# Replacements in a minibinder against a DUF1311 domain-containing protein

The surface that the binder covers comprises a loop near the start of the target chain and neighbouring helices, where methionines lie among polar and charged side chains. The target is a DUF1311 domain-containing protein from Sphingomonadales, and the sequence shown may be one domain of it. The binder is a helical minibinder of 81 residues.

Target sequence: MILLTLLAAAQTQTIDCDNAVTQSAMTQCARQSFAKADALLNAEYRQTMAIMRKLDAEPGSHPAGDTRPGYAAALTEAQRAWIAFRDAHCRTMGYQMRGGSAEPMLVWGCRETLTRDRTEQLIDLRKN

Starting binder sequence: MTFRKFLLANIASDMDALRKVQYILDNDPEVAQKLLEIHQQFKATKDGTPPDDAEGIRRREELSGEFRAVAAEAIARLDAQ

In silico complex, binder last:
Amino acid sequence: MILLTLLAAAQTQTIDCDNAVTQSAMTQCARQSFAKADALLNAEYRQTMAIMRKLDAEPGSHPAGDTRPGYAAALTEAQRAWIAFRDAHCRTMGYQMRGGSAEPMLVWGCRETLTRDRTEQLIDLRKN
Amino acid sequence: MTFRKFLLANIASDMDALRKVQYILDNDPEVAQKLLEIHQQFKATKDGTPPDDAEGIRRREELSGEFRAVAAEAIARLDAQ
């Protein structure tokens, strides 16, 4: 029963999210919007990481006496910290409706917004 | 823009109002339809016209104001019960 219910919920990806007005449908749409944003971020992260690895491989990329991480290691650290921040911050944002039925809707929407913003930050990083 | 994003843009500055509007949307089909129609008119203002067009901006502000007014009236009726 629970497994079939979860599979049925995944299949509700056909919801007309432009016009969904019920609480449950709006929450599902927020989750789907985050999933799309997350996929775009993962694709961008792979591209940006590839560029950082190329920078690490260039002659002179490691200045003499510099003990700081290389380009790829620094990005890995930044991304890990950012994920932790996103999830903690969006928990706090959801707490504006804590215990209410809108709480998960606010959490997923917050996660979507921050994830789309991060994708733009990574694009800016690799283009500059 | 989805109905969800339009709703939050117009109501979410007041979390108590948001709770009440969500209850109304689930339980009052007449109000739900009215709010949805305003959202659909709002979406239609973006067809073929640039966002910085002065008439388009004015119309979108009117529709957002109407959305909030319909929601406020429905909340007042709910509170009177």

All structures here are predicted, and every binding outcome is computed from them rather than measured. Each design is made from, and compared with, the reference, meaning the best design so far. Replacements always refer to the binder.

## Design 1: F3K, L8I and L25M

With F3K, L8I and L25M, the binder is predicted to bind the target far less avidly. In the starting binder, F3 of helix 1 rests against target N19, V21 and M26, and its backbone hydrogen-bonds to that of target D18. Binder L8 and L25 only graze the target. The variant cannot be placed with confidence. A charged lysine in a largely nonpolar site is a plausible cause, although this design does not isolate it.

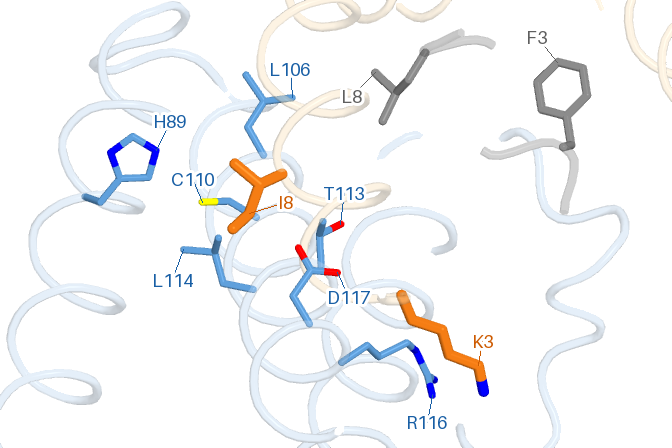
F3K and L8I, with the variant laid onto the reference pose, showing old side chains in gray, new ones in orange and target residues, including L106, C110 and T113, in blue. In every panel, a dashed line is a polar contact in that particular model; the description keeps to bonds found in a majority of the models.

## Design 2: F3Q

The predicted result for F3Q is a large setback. This replacement alone leaves the binder without a reliable binding mode. Glutamine has the backbone atoms needed for the hydrogen bond to target D18, so the likelier loss is the aromatic ring that covers target V21 and M26.

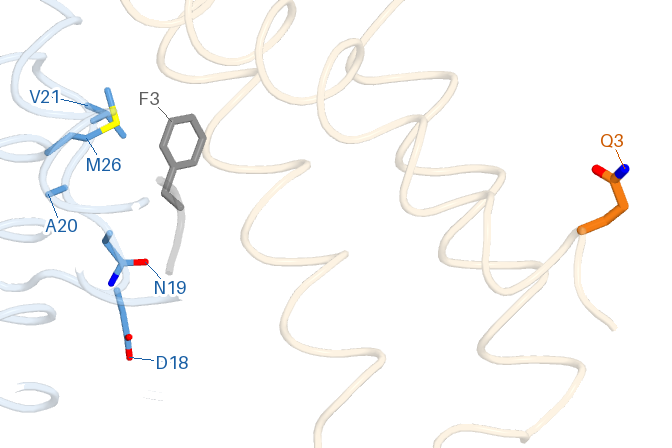
F3Q, with the variant laid onto the reference pose, beside target D18, N19, A20, V21 and M26.

## Design 3: K5L, D26A and Q40R

K5L, D26A and Q40R render the binder far less potent in predicted binding. In the reference, binder K5 forms a salt bridge with target E112, binder D26 hydrogen-bonds to the backbone of target Q23, and binder Q40 brushes target N19. No dependable complex emerges for the variant. Leucine and alanine side chains cannot make those polar bonds, which may contribute, but the effects are not separated.

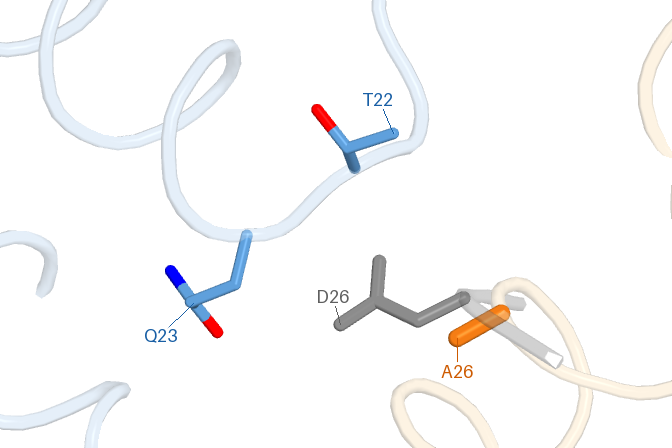
D26A beside target T22 and Q23.

## Design 4: R4F

With R4F, the binder is expected to bind less avidly. Binder R4 lies along target M26, A30 and M105 and ends in a salt bridge with target E112. Phenylalanine offers nonpolar surface but lacks both the charge and the flexibility of arginine. Either could matter, and the variant's placement is too uncertain to tell which.

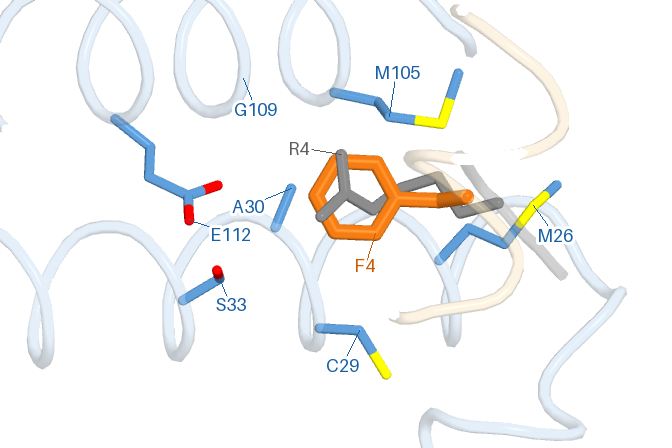
R4F among target residues including M26, A30, M105 and E112.

## Design 5: H39F

For H39F, the prediction is an improvement. Binder position 39, in helix 3, makes only marginal contact with target D18 and N19, whether it holds histidine or the more hydrophobic phenylalanine. The contacts therefore do not explain the gain. H39F is carried forward, and this design becomes the reference.

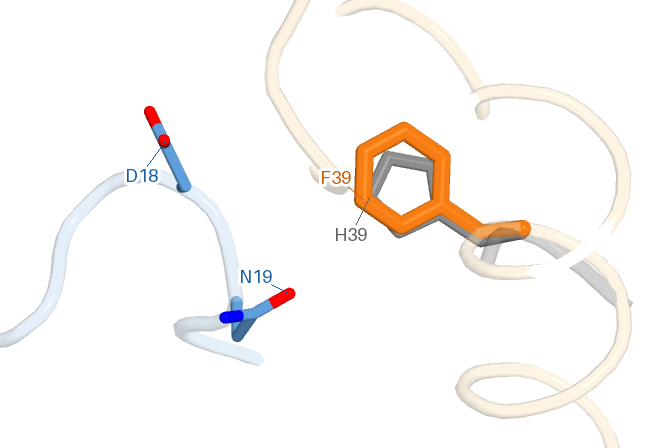
H39F beside target D18 and N19.

## Design 6: F3V, D26F and A32I

F3V, D26F and A32I leave the modelled binder much less potent at binding the target. Its position on the target becomes uncertain. Valine is hydrophobic but may be too short to span target N19, V21 and M26 as binder F3 does. D26F also removes the carboxylate next to the backbone of target Q23, while binder A32 has no steady target contact to lose.

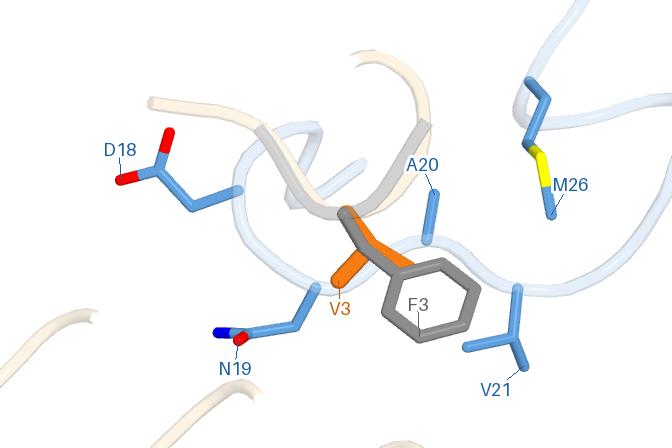
F3V near target D18, N19, A20, V21 and M26.

## Design 7: E55A

With E55A, the prediction is that the binder may well bind much as before. Neither side chain at this helix 4 position keeps contact with the target. Elsewhere, binder Q22 gains packing against target Q23, without evident benefit. The replacement is not retained.

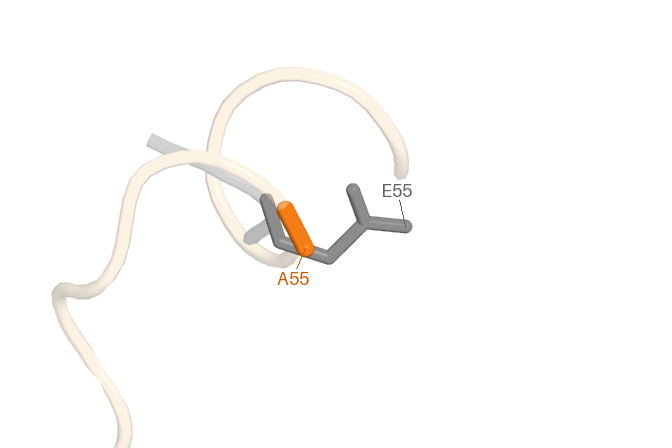
E55A, with no target residue close enough to be drawn.

## Design 8: R4L, Q22I and I57K

Taken together, R4L, Q22I and I57K are a predicted setback. Binder L4 still meets target M26 and M105 but loses target A30 and the salt bridge to E112. In helix 2, Q22I trades a hydrogen bond to target Q23 for packing against target Q23 and M105. Binder position 57 stays off the interface.

Other contacts shift too. Binder L18 reaches target M97 and binder Q40 hydrogen-bonds to target D18 and N19, whereas binder T2 and F3 lose contacts with that same loop. The missing salt bridge and the disturbed start of helix 1 may outweigh the additions.

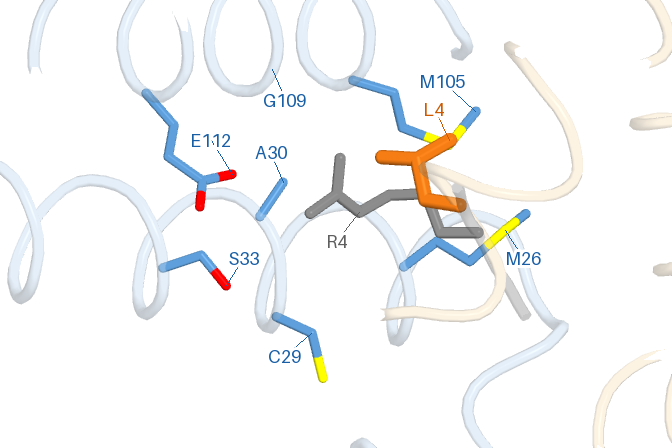
R4L among target residues including M26, A30, M105 and E112.

## Design 9: L25Y

L25Y renders the binder far less potent in computed binding. Binder L25, in helix 2, only skims target V21 and M26, yet tyrosine here leaves no trustworthy bound arrangement. The larger ring and its hydroxyl may not fit between the partners, which suggests that a light contact need not mean spare room.

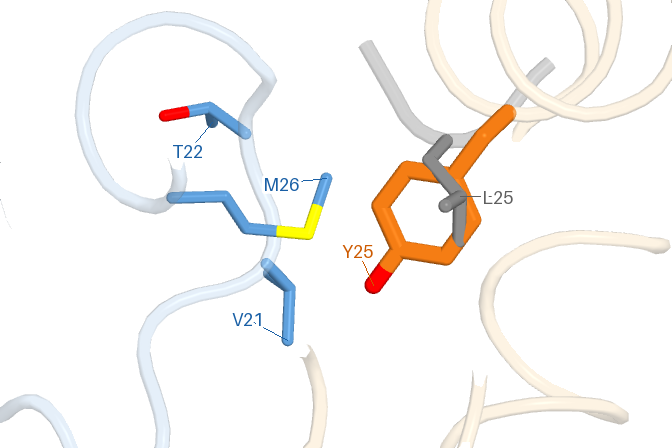
L25Y beside target V21, T22 and M26.

## Design 10: Q22L, T45I and E61R

With Q22L, T45I and E61R, the binder is predicted to bind far more avidly. Where binder Q22 hydrogen-bonds to target Q23, L22 nestles against target Q23, M97 and M105. Binder L18 now meets target M97, and binder D26 adds packing and a hydrogen bond with target Q23, although the salt bridge from binder K43 to target D18 is lost.

Leucine suits the flexible, nonpolar methionine side chains, and binder positions 45 and 61 have no lasting target contact before or after. Q22L is thus a plausible contributor, though it is not isolated here. All three replacements join H39F in the new reference.

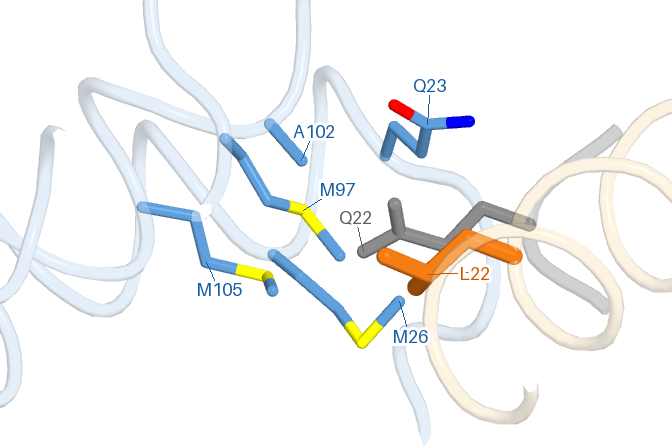
Q22L among target Q23, M26, M97, A102 and M105.

## Design 11: L18Y, F39A and K43E

The computed outcome for L18Y, F39A and K43E is a large setback. Binder Y18 touches target M97 as L18 does, while F39A and K43E give up only faint contacts around target D18. These small changes do not account for the size of the loss. Crowding by tyrosine, or repulsion between binder E43 and target D18, remains conjecture.

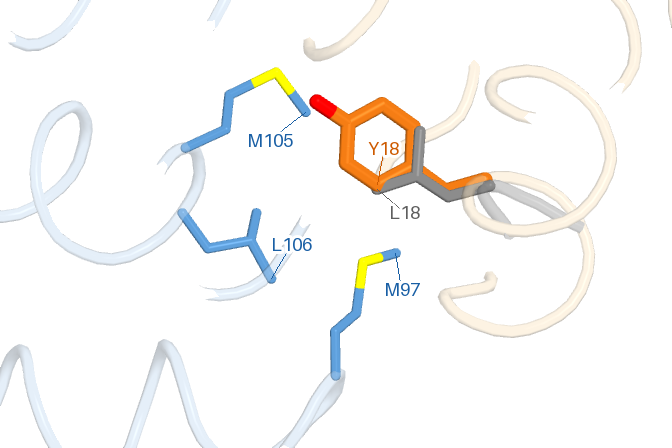
L18Y beside target M97, M105 and L106.

## Design 12: F3L, L7A and D26N

F3L, L7A and D26N are predicted to render the binder far less potent at binding the target. Binder L3 keeps the backbone bond to target D18 and the packing against V21 and M26, but no longer reaches target N19. Binder A7 falls short of target M26. Binder N26 retains target T22 and the bond to the Q23 backbone, while losing its other contacts with Q23.

Binder Q40 also loses a hydrogen bond to target N19, and binder K5 no longer sits near the like-charged target R116. Thinner contact at several sites probably adds up, even though F3L and D26N look conservative.

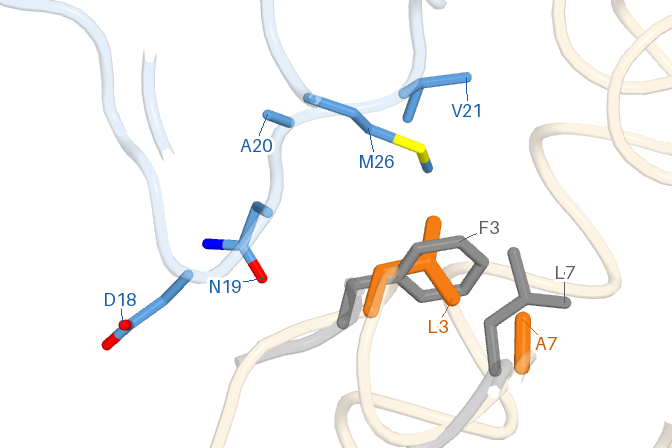
F3L and L7A near target D18, N19, A20, V21 and M26.

## Design 13: R4M, I38P and F39H

With R4M, I38P and F39H, the binder is expected to bind much less avidly. Binder M4 preserves the packing against target M26, A30 and M105 but cannot form the salt bridge with E112. Binder position 38 is off the interface, yet proline lacks a backbone amide hydrogen and may disrupt helix 3. Either change could be costly. New contacts do not compensate: binder H39 hydrogen-bonds to the backbone of target D18, binder K43 forms a salt bridge with that residue, and binder L25 settles against target V21.

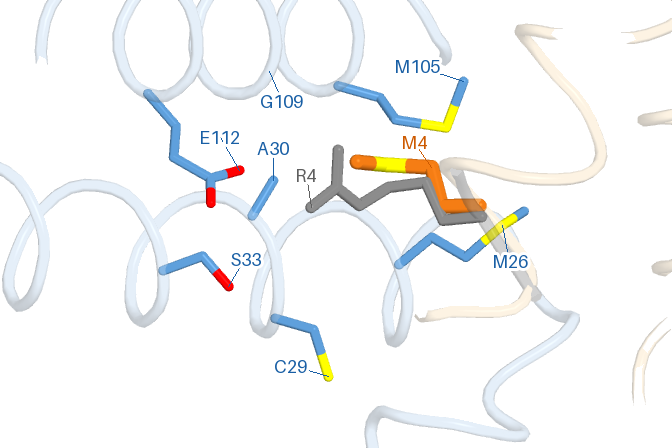
R4M among target residues including M26, A30, M105 and E112.

## Design 14: A54E

A54E amounts to a neutral change in predicted binding. Neither alanine nor glutamate at this helix 4 position engages the target, which is consistent with the added charge making little difference. The reference is unchanged.

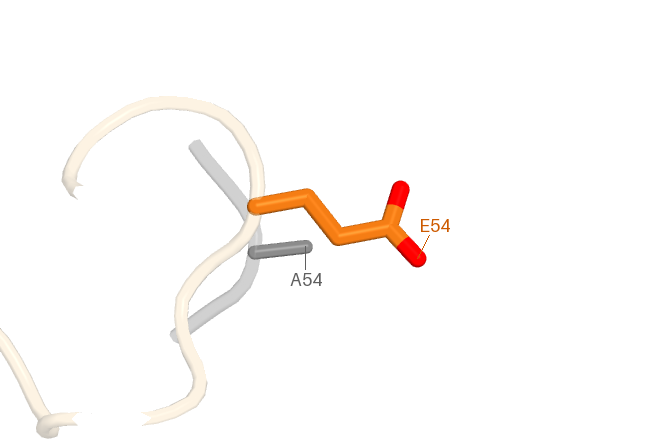
A54E, with no target residue near enough to be shown.

## Design 15: M15I, R19W and L36F

M15I, R19W and L36F make the modelled binder far less potent at binding the target. In helix 2, M15I keeps contact with target Q96 but loses M97. R19W stays against target M97 and adds G100, at the cost of a hydrogen bond to the backbone of target Q96.

In helix 3, binder F36 meets target N19 and V21 as L36 does. However, binder T2 and F3 lose contacts with target D18 and N19, including the backbone pairing. The bulkier ring may displace helix 1, but its effect cannot be separated from the helix 2 changes.

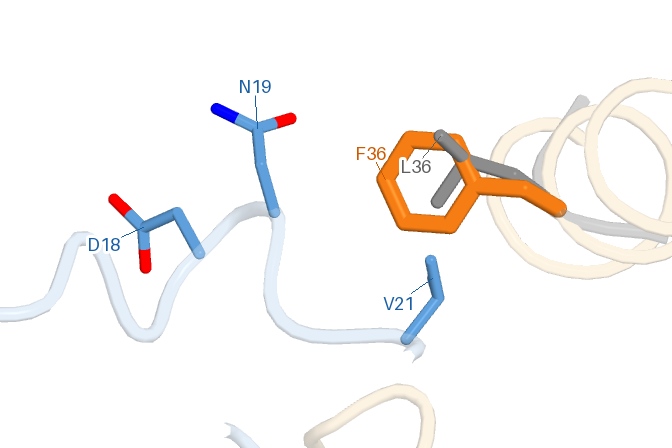
L36F beside target D18, N19 and V21.

## Design 16: L22T

With L22T, the binder is predicted to bind less avidly. Threonine still touches target Q23 but reaches neither M97 nor M105. Binder L18 also loses target M97, and binder D26 loses the extra contacts with target Q23 acquired in design 10. This single replacement supports the inference that leucine both covers the methionines and helps seat its neighbours in helix 2.

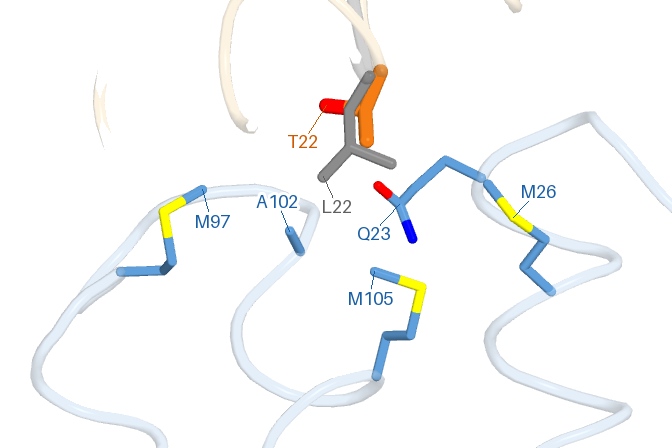
L22T among target Q23, M26, M97, A102 and M105.

## Design 17: A12G, F39H and K46L

For A12G, F39H and K46L, the prediction is a roughly neutral change. Binder positions 12, in a loop, and 46, in helix 3, make no steady target contact, and binder H39 grazes target D18 and N19 just as F39 does. The earlier advantage of phenylalanine may depend on the surrounding sequence, or the other replacements may offset its loss. The reference stands.

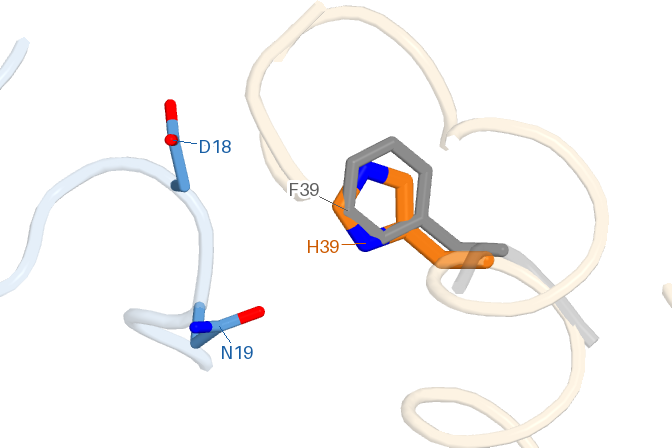
F39H beside target D18 and N19.

## The resulting binder: Q22L, H39F, T45I and E61R

Design 10 is the best overall. Its interface is modelled with confidence, and its predicted binding is far better than that of the starting binder.

Final binder sequence: MTFRKFLLANIASDMDALRKVLYILDNDPEVAQKLLEIFQQFKAIKDGTPPDDAEGIRRRRELSGEFRAVAAEAIARLDAQ

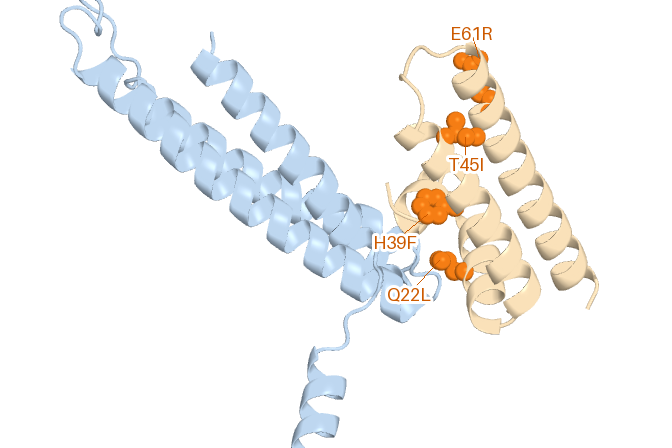
The whole final complex, with the target in pale blue, the binder in pale orange and the side chains of Q22L, H39F, T45I and E61R as orange spheres.

## What the target wants from a binder

In binder helix 1, the predictions favor an aromatic F3 over target N19, V21 and M26, with its backbone paired to target D18. They also favor R4, whose long side chain combines packing with a salt bridge to target E112. In helix 2, they favor a hydrophobic L22 against target M97 and M105.

Other positions are changed only in combination, so their support is weaker. The preferred binder keeps a carboxylate at D26 for target Q23, positive K5 for target E112, and the hydrogen-bond donor R19 for the backbone of target Q96. Its nonpolar L7, M15, L18 and L36 cover target M26, M97 and V21. Binder F39 helps in one setting, for unclear reasons, and positions 54 and 55 tolerate the replacements tried.

The predictions argue against polar and probably smaller side chains at binder position 3, uncharged ones at 4, threonine at 22 and tyrosine at 25. Overall, they favor well-fitted nonpolar side chains on the target's methionines, with the polar bonds to target E112 and the D18 and Q23 backbones kept intact.